# Tuning a minibinder against a Pseudomonas DUF2931 protein

The target, a DUF2931 domain-containing protein from Pseudomonas: MTTYLQHLSFLASIACTSPGYRGRVEASELKPVRPGGNPFQPGEVLPNQTGWVTATDFPLSPQPFWFGCFRHADGSLGYEIRRWARHEAYHNYRLDLSQNSYVGLYAPGSEPLAHWWMGDVQFNGFTVEPGLHSRMHLLANRKKPLRAHTRRQVRDHWYCFLNAENGDVLEFTLDIQSVGEERR

The starting 94-residue minibinder: MTKDELLAELEELKARLKALAAARGIELPADDADKYPPSPMPEPGSAIAVLYHDAVRIQGRLRAVSDDDVEEQADLMRRGRAIARQIRRVLREQ

Predicted starting complex, target first:
């Protein structure tokens, strides 16, 4: 049995703060601007929303996510995370795992295969309040930290897919923007 | 029920959903559409497509989970049985 705890639910953007992966968690891959630009000048890169969740250094406006808090039977707090992007594709879609553990955006009516824990020790000293919360790990189903896998370079920028089984473990900073947010 | 039995039941239920989708002109995502990120994720077009995709996802996760990860295997089995019940309900309402 799980119990929804609205007062511990929040909106936050997610910075990736690991060395070599400094950037943000976003709902975008990257693609180059169309052929026909100056071939000797770095071309523009456009975000490309394909339903996968990535980490990237591309300077997007920080993507808010809704973190819905649930108390589980063992007393721990696990989160449902949704993209919070009113008026865009994939708004209110849930971060969840693919067949081979990549993080994607799944329709709200789909069966959740993952809930998210933020590193065990951080909740003992972690107060859910607006502001920056550093040195976080996001753990799929209590024990599988999110990792960077399949990094790609697109002109002067990179992005990587997030995966719960393969890749380099990522450290995050949450920027909590508001607390007590209802799921809508 | 064992993992192999649930995988087989889900495969049978997927086949029945596929027949229902064909009868209604509903397109279903390919079974590998969400397996590897180079392809865009399919957007679900219907509740039937969502259930089909859930069955595909849970089968893939059940096949991949380590036998040593008893807690995750138990959780995936529980979710797989829930998906199977939802599919059986949809098929019955025909």

The target site combined an aromatic patch (Trp52, Tyr102, Tyr106), a polar turn (Gln99, Asn100) and charged residues including Asp96, Glu111, Lys144 and Glu165. The binder met it with a long loop and its second and third helices. All structures and binding changes here were computed, not measured.

Each mutant was built on the best design so far, the incumbent, and compared with it.

## K35R and Q73E

The binder's loop residue Lys35 lay against target Gln99 and Asn100, with a backbone hydrogen bond to the latter. Binder Gln73, in helix 3, had no lasting contact.

The K35R/Q73E mutant was predicted to bind more tightly and became the incumbent. Arg35 kept the Gln99 contact and the backbone bond, while Glu73 stayed unengaged, so no new contact explained the gain.

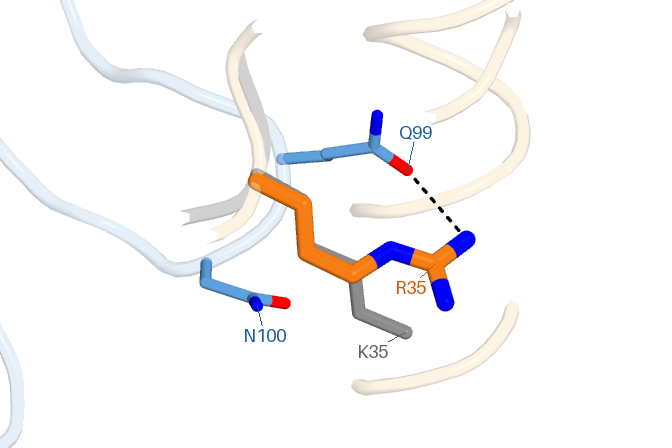
K35R beside target Gln99 and Asn100, with the old side chain gray, the new one orange and target residues blue. Only one of the repeated predictions is pictured each time, with dashes for its possible hydrogen bonds; the text counts only contacts that most of the models share.

## A30S and M41L

In the binder's loop, Ala30 had no steady partner, while Met41 bonded backbone to backbone with target Thr50 and rested on Gly51, Trp52 and Tyr106.

Together, the replacements pushed predicted binding upward, and both were kept. Leu41 retained those contacts and added target Gly104 and a backbone bond to Tyr90, while binder Pro40 settled against Thr50. Branched leucine may fit this patch better, though Ser30, still without a partner, could have contributed.

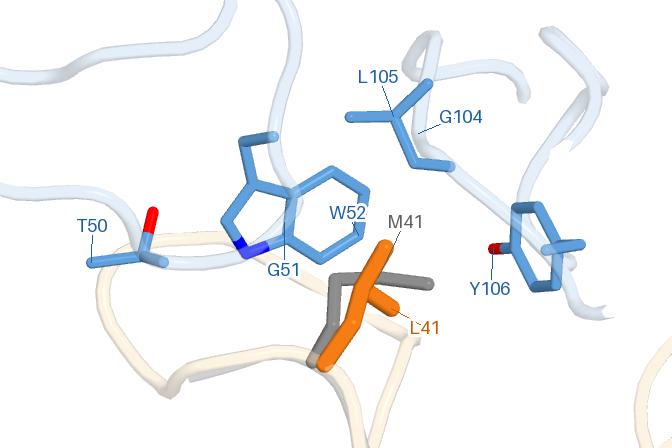
M41L among target Thr50, Trp52, Gly104 and Tyr106.

## P40E

The binder's Pro40 now leaned on target Thr50. P40E weakened modelled binding. Glu40 kept that contact, so the cost may have come from losing proline's stiffening of the loop.

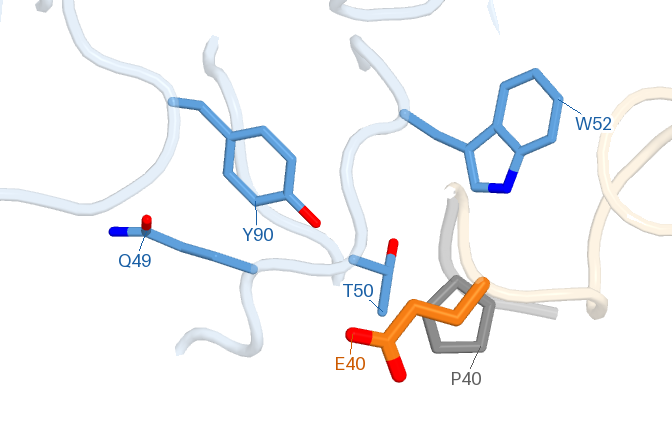
P40E near target Gln49, Thr50, Trp52 and Tyr90.

## G60Y

Gly60, in binder helix 2, only grazed target Gln99. The G60Y mutant was expected to bind far less tightly than the incumbent.

Tyr60 pressed on target Gln99 and hydrogen-bonded to Asn100, but binder Arg61 lost its own Gln99 contact. The ring probably crowded a spot where the helix passed close to the target.

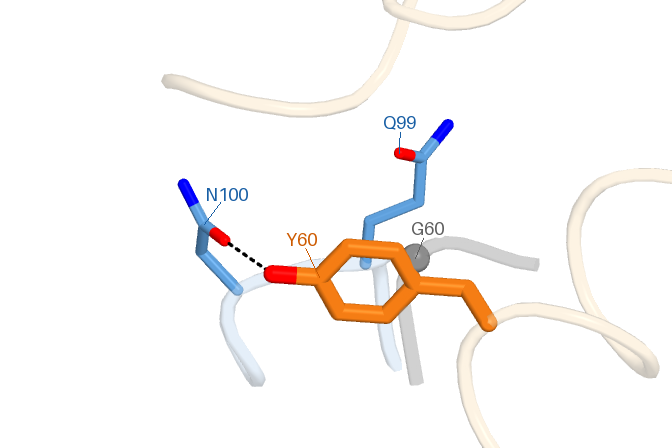
G60Y beside target Gln99 and Asn100.

## P40E and Q59M

These replacements changed binder Pro40, which touched target Thr50, and binder Gln59, a helix 2 residue without steady contacts.

Basically, the pair left predicted binding about where it was, and the incumbent stayed. Glu40 still touched Thr50, and Met59 found no partner. Since P40E alone had hurt, Q59M may have compensated, but the contacts did not show how.

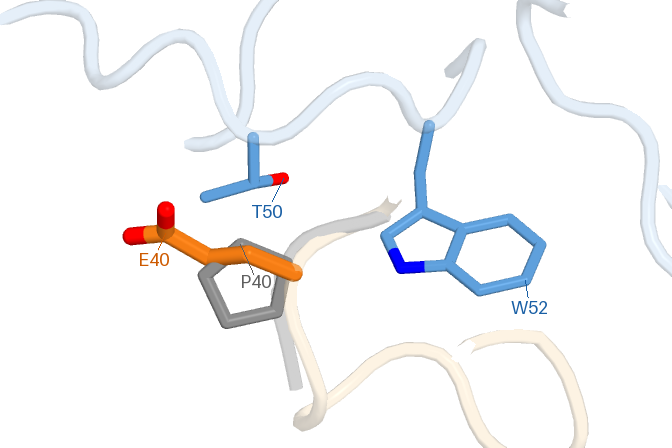
P40E near target Thr50 and Trp52.

## G60D

This replacement put aspartate at binder Gly60, just within reach of target Gln99. G60D greatly weakened computed binding.

Asp60 lay against Gln99, and binder Arg61 again lost that contact. As with tyrosine, the salt bridge from binder Asp69 to target Lys144 also went. Similar losses from such different side chains suggested a shortage of room.

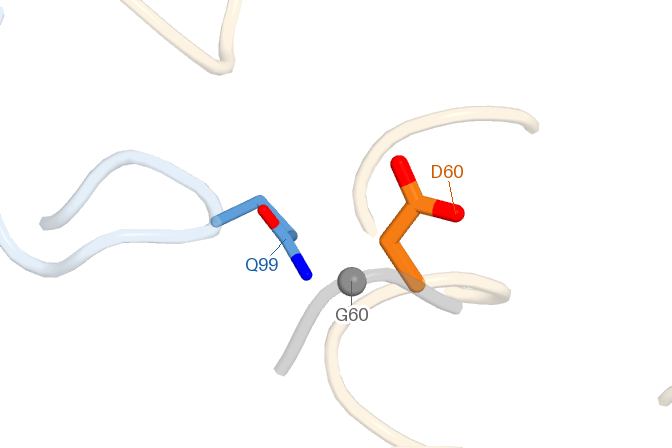
G60D beside target Gln99.

## R35N

In the incumbent's loop, Arg35 made a backbone hydrogen bond to target Asn100. The R35N mutant was predicted to bind less tightly. Asn35 kept the bond, leaving the loss unexplained, though arginine's length or charge may have mattered.

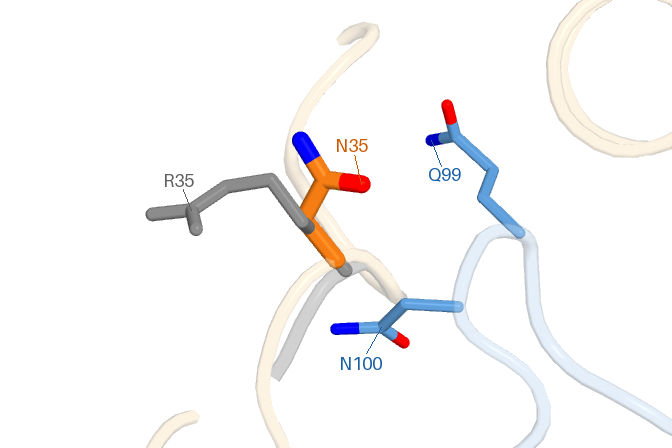
R35N near target Gln99 and Asn100.

## S39N and L41F

The binder's loop residue Ser39 made a backbone bond to target Trp52, and Leu41 sat on the patch around Trp52 and Tyr106. These replacements pushed predicted binding sharply downward.

Asn39 preserved its bond. Phe41 still reached Trp52 but lost target Tyr106 and the backbone bonds to Thr50 and Tyr90. Its bulk may have levered the loop out of position, although neither replacement was tested alone.

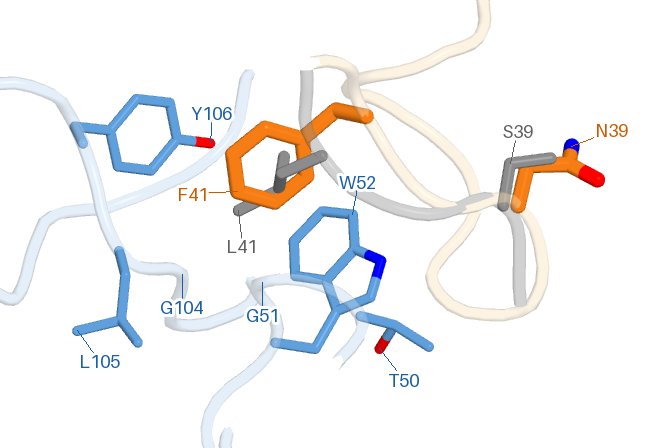
L41F and S39N with target Thr50, Trp52, Leu105 and Tyr106.

## P40L and R57E

Binder Pro40 touched target Thr50. Arg57, in binder helix 2, formed a salt bridge with target Asp96, hydrogen-bonded to the backbones of Leu97 and Glu111, and lay against Tyr106 and Leu113.

The pair severely weakened modelled binding, and the mutant could not be placed reliably on the target. Glutamate cannot donate arginine's hydrogen bonds and would repel Asp96, making R57E the likelier cause, though P40L may have shared the blame.

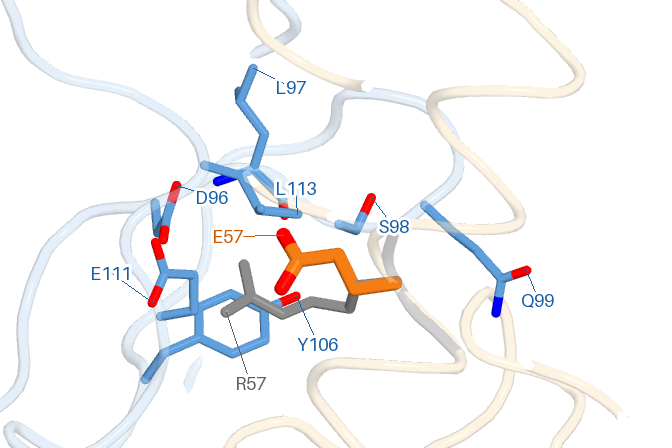
R57E laid onto the earlier design's pose, near target Asp96, Leu97, Tyr106 and Glu111.

## D34Q and R35F

The binder's loop residue Asp34 touched target Trp52 and hydrogen-bonded with Ser98, Gln99 and Tyr106. Its neighbor Arg35 bonded to target Asn100. The double mutant was expected to bind much less tightly.

Gln34 made only a backbone bond to Asn100, and Phe35 skimmed the surface. Binder Ser39 and Leu41 also lost backbone bonds, suggesting that the disturbance spread along the loop.

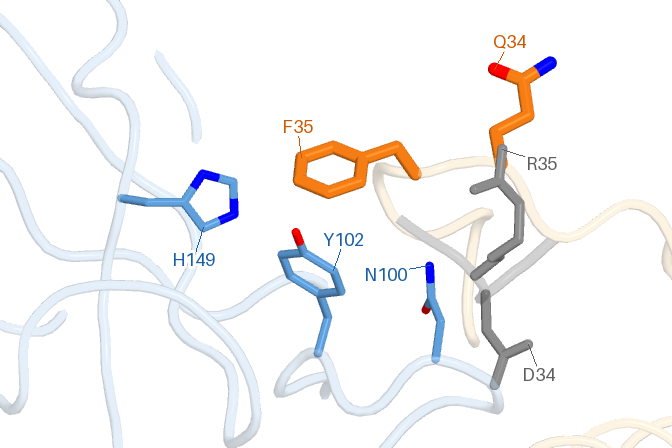
D34Q and R35F near target Asn100, Tyr102 and His149, with the old binder laid onto the new pose.

## L41V and E72S

Binder Leu41 covered target Gly51, Trp52, Gly104 and Tyr106, while Glu72, in binder helix 3, formed a salt bridge with target Lys144. The pair pushed computed binding downward.

The shorter Val41 no longer reached Gly104, and Ser72 could not keep the bridge. Either loss could have been responsible.

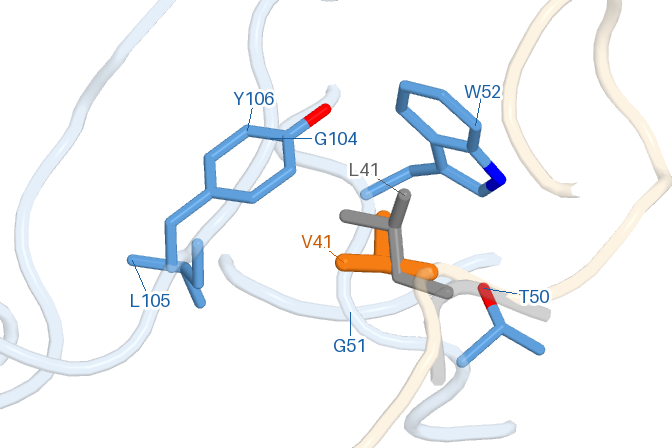
L41V among target Gly51, Trp52, Gly104 and Tyr106.

## D34E and R35F

Binder Asp34 and Arg35 held the target's stretch from Ser98 to Asn100, with Asp34 also bonding to target Tyr106. D34E with R35F weakened predicted binding.

Both new residues merely brushed the target. The loss was smaller than with D34Q and R35F, hinting that negative charge helped at position 34, although the longer glutamate did not reproduce aspartate's hydrogen bonds.

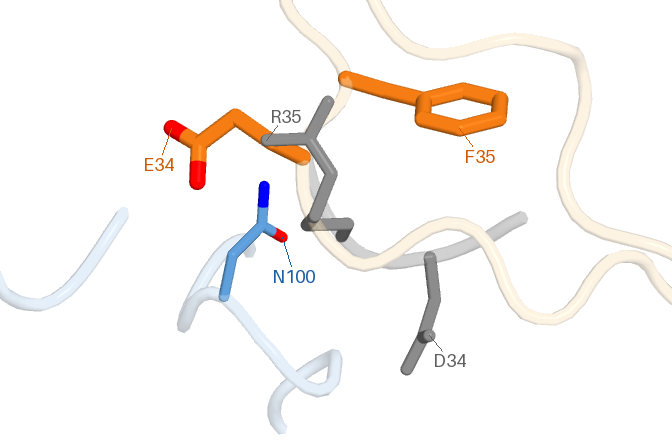
D34E and R35F near target Asn100, with the old binder laid onto the new pose.

## Y36F and E72A

The binder's loop residue Tyr36 rested on target Tyr102, and binder Glu72 paired with target Lys144. This mutant was predicted to bind less tightly than the incumbent.

Phe36 made only glancing contacts, and Ala72 none that lasted. Both mutants lacking Glu72 had lost ground, consistent with a useful salt bridge, but each carried a second replacement.

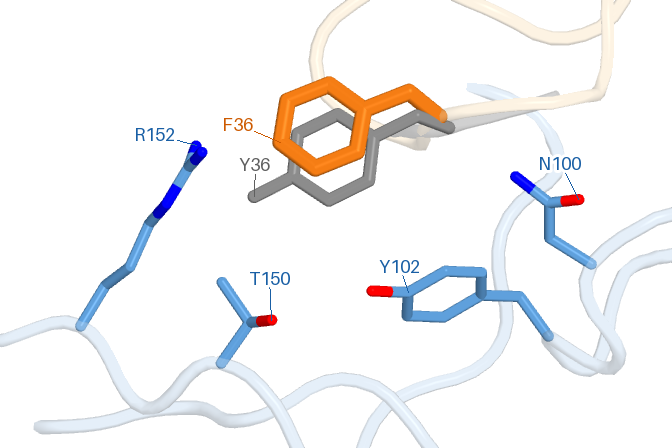
Y36F near target Asn100, Tyr102, Thr150 and Arg152.

## P38N

Pro38, in the binder's loop, scarcely reached target Arg152. P38N pushed predicted binding upward, and this mutant became the incumbent.

Asn38 itself still only grazed Arg152, but binder Arg35 and Tyr36 gained hydrogen bonds to target Gln99 and Asn100, respectively. Removing proline's constraint may have let its neighbors settle against the polar turn.

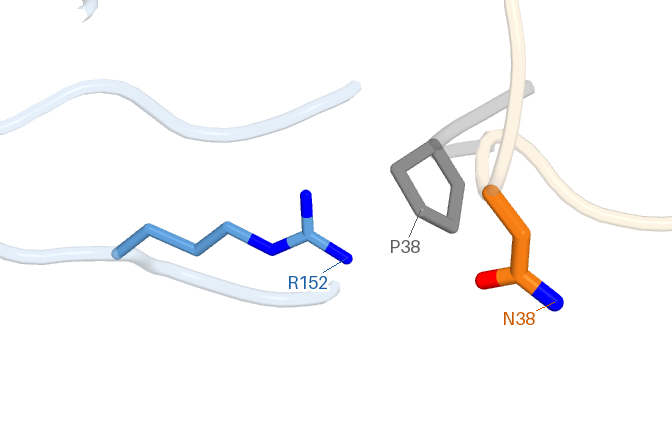
P38N beside target Arg152.

## R79Q

Arg79, in binder helix 3, formed a salt bridge with target Glu111, bonded to the backbone of Pro112 and lay against Leu113. R79Q greatly weakened modelled binding.

Gln79 held no steady contact, and binder Asp34, Glu43 and Val50 lost interactions too. Glutamine probably lacked the reach and charge to secure this target loop.

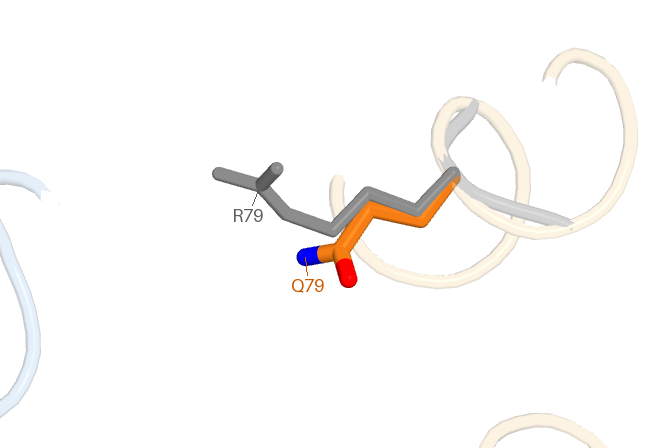
R79Q with the old binder laid onto the new pose and no target residue close enough to draw.

## D31L and R57Y

The binder's loop residue Asp31 made a backbone bond to target Gln99, while binder Arg57 engaged target Asp96 and nearby backbone groups. The D31L/R57Y mutant was expected to bind far less tightly.

No trustworthy bound arrangement emerged. Tyrosine cannot replace the salt bridge, and the similar result with P40L/R57E pointed toward Arg57, although a cost from D31L could not be excluded.

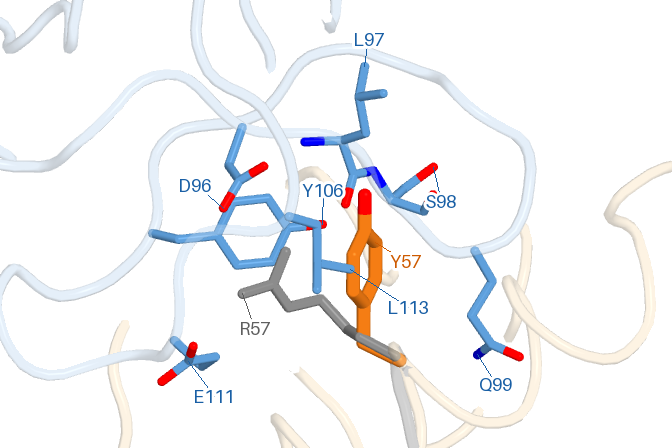
R57Y laid onto the earlier design's pose, near target Asp96, Tyr106, Glu111 and Leu113.

## The final design

The best design carried A30S, K35R, P38N, M41L and Q73E. It was predicted to bind far better than the starting design, with a confidently modelled interface.

Its sequence: MTKDELLAELEELKARLKALAAARGIELPSDDADRYPNSPLPEPGSAIAVLYHDAVRIQGRLRAVSDDDVEEEADLMRRGRAIARQIRRVLREQ

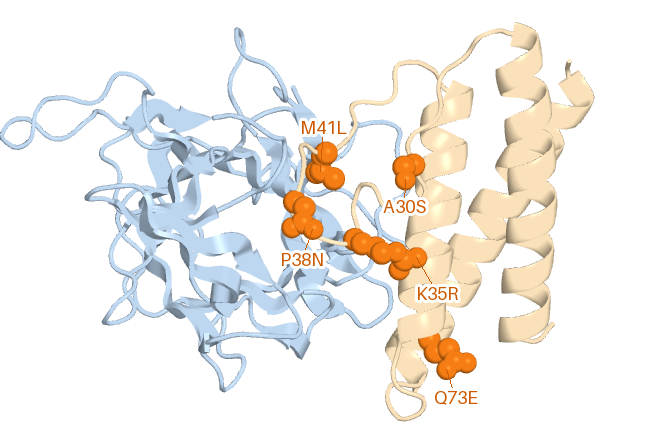
The final complex, with the target pale blue, the binder pale orange and side chains that differ from the start as orange spheres.

## What this target wants

On the binder's helices, the predictions favored arginine at 57 and 79, where a long, positive side chain could reach both a target carboxylate (Asp96 or Glu111) and the target's backbone. The evidence was cleanest for Arg79, which was replaced alone. They also favored glycine at 60, close to target Gln99, and more tentatively glutamate at 72, opposite target Lys144.

In the binder's loop, they favored aspartate at 34 and arginine at 35 along the polar turn, and a medium-sized hydrophobic leucine at 41 on the aromatic patch, though 34 and 41 were only changed alongside other positions. Proline's value depended on its place: asparagine did better at 38, while proline was worth keeping at 40.

The predictions argued against removing either helical arginine, adding bulk at 60, or giving up the loop's hydrogen bonds to make room for larger side chains.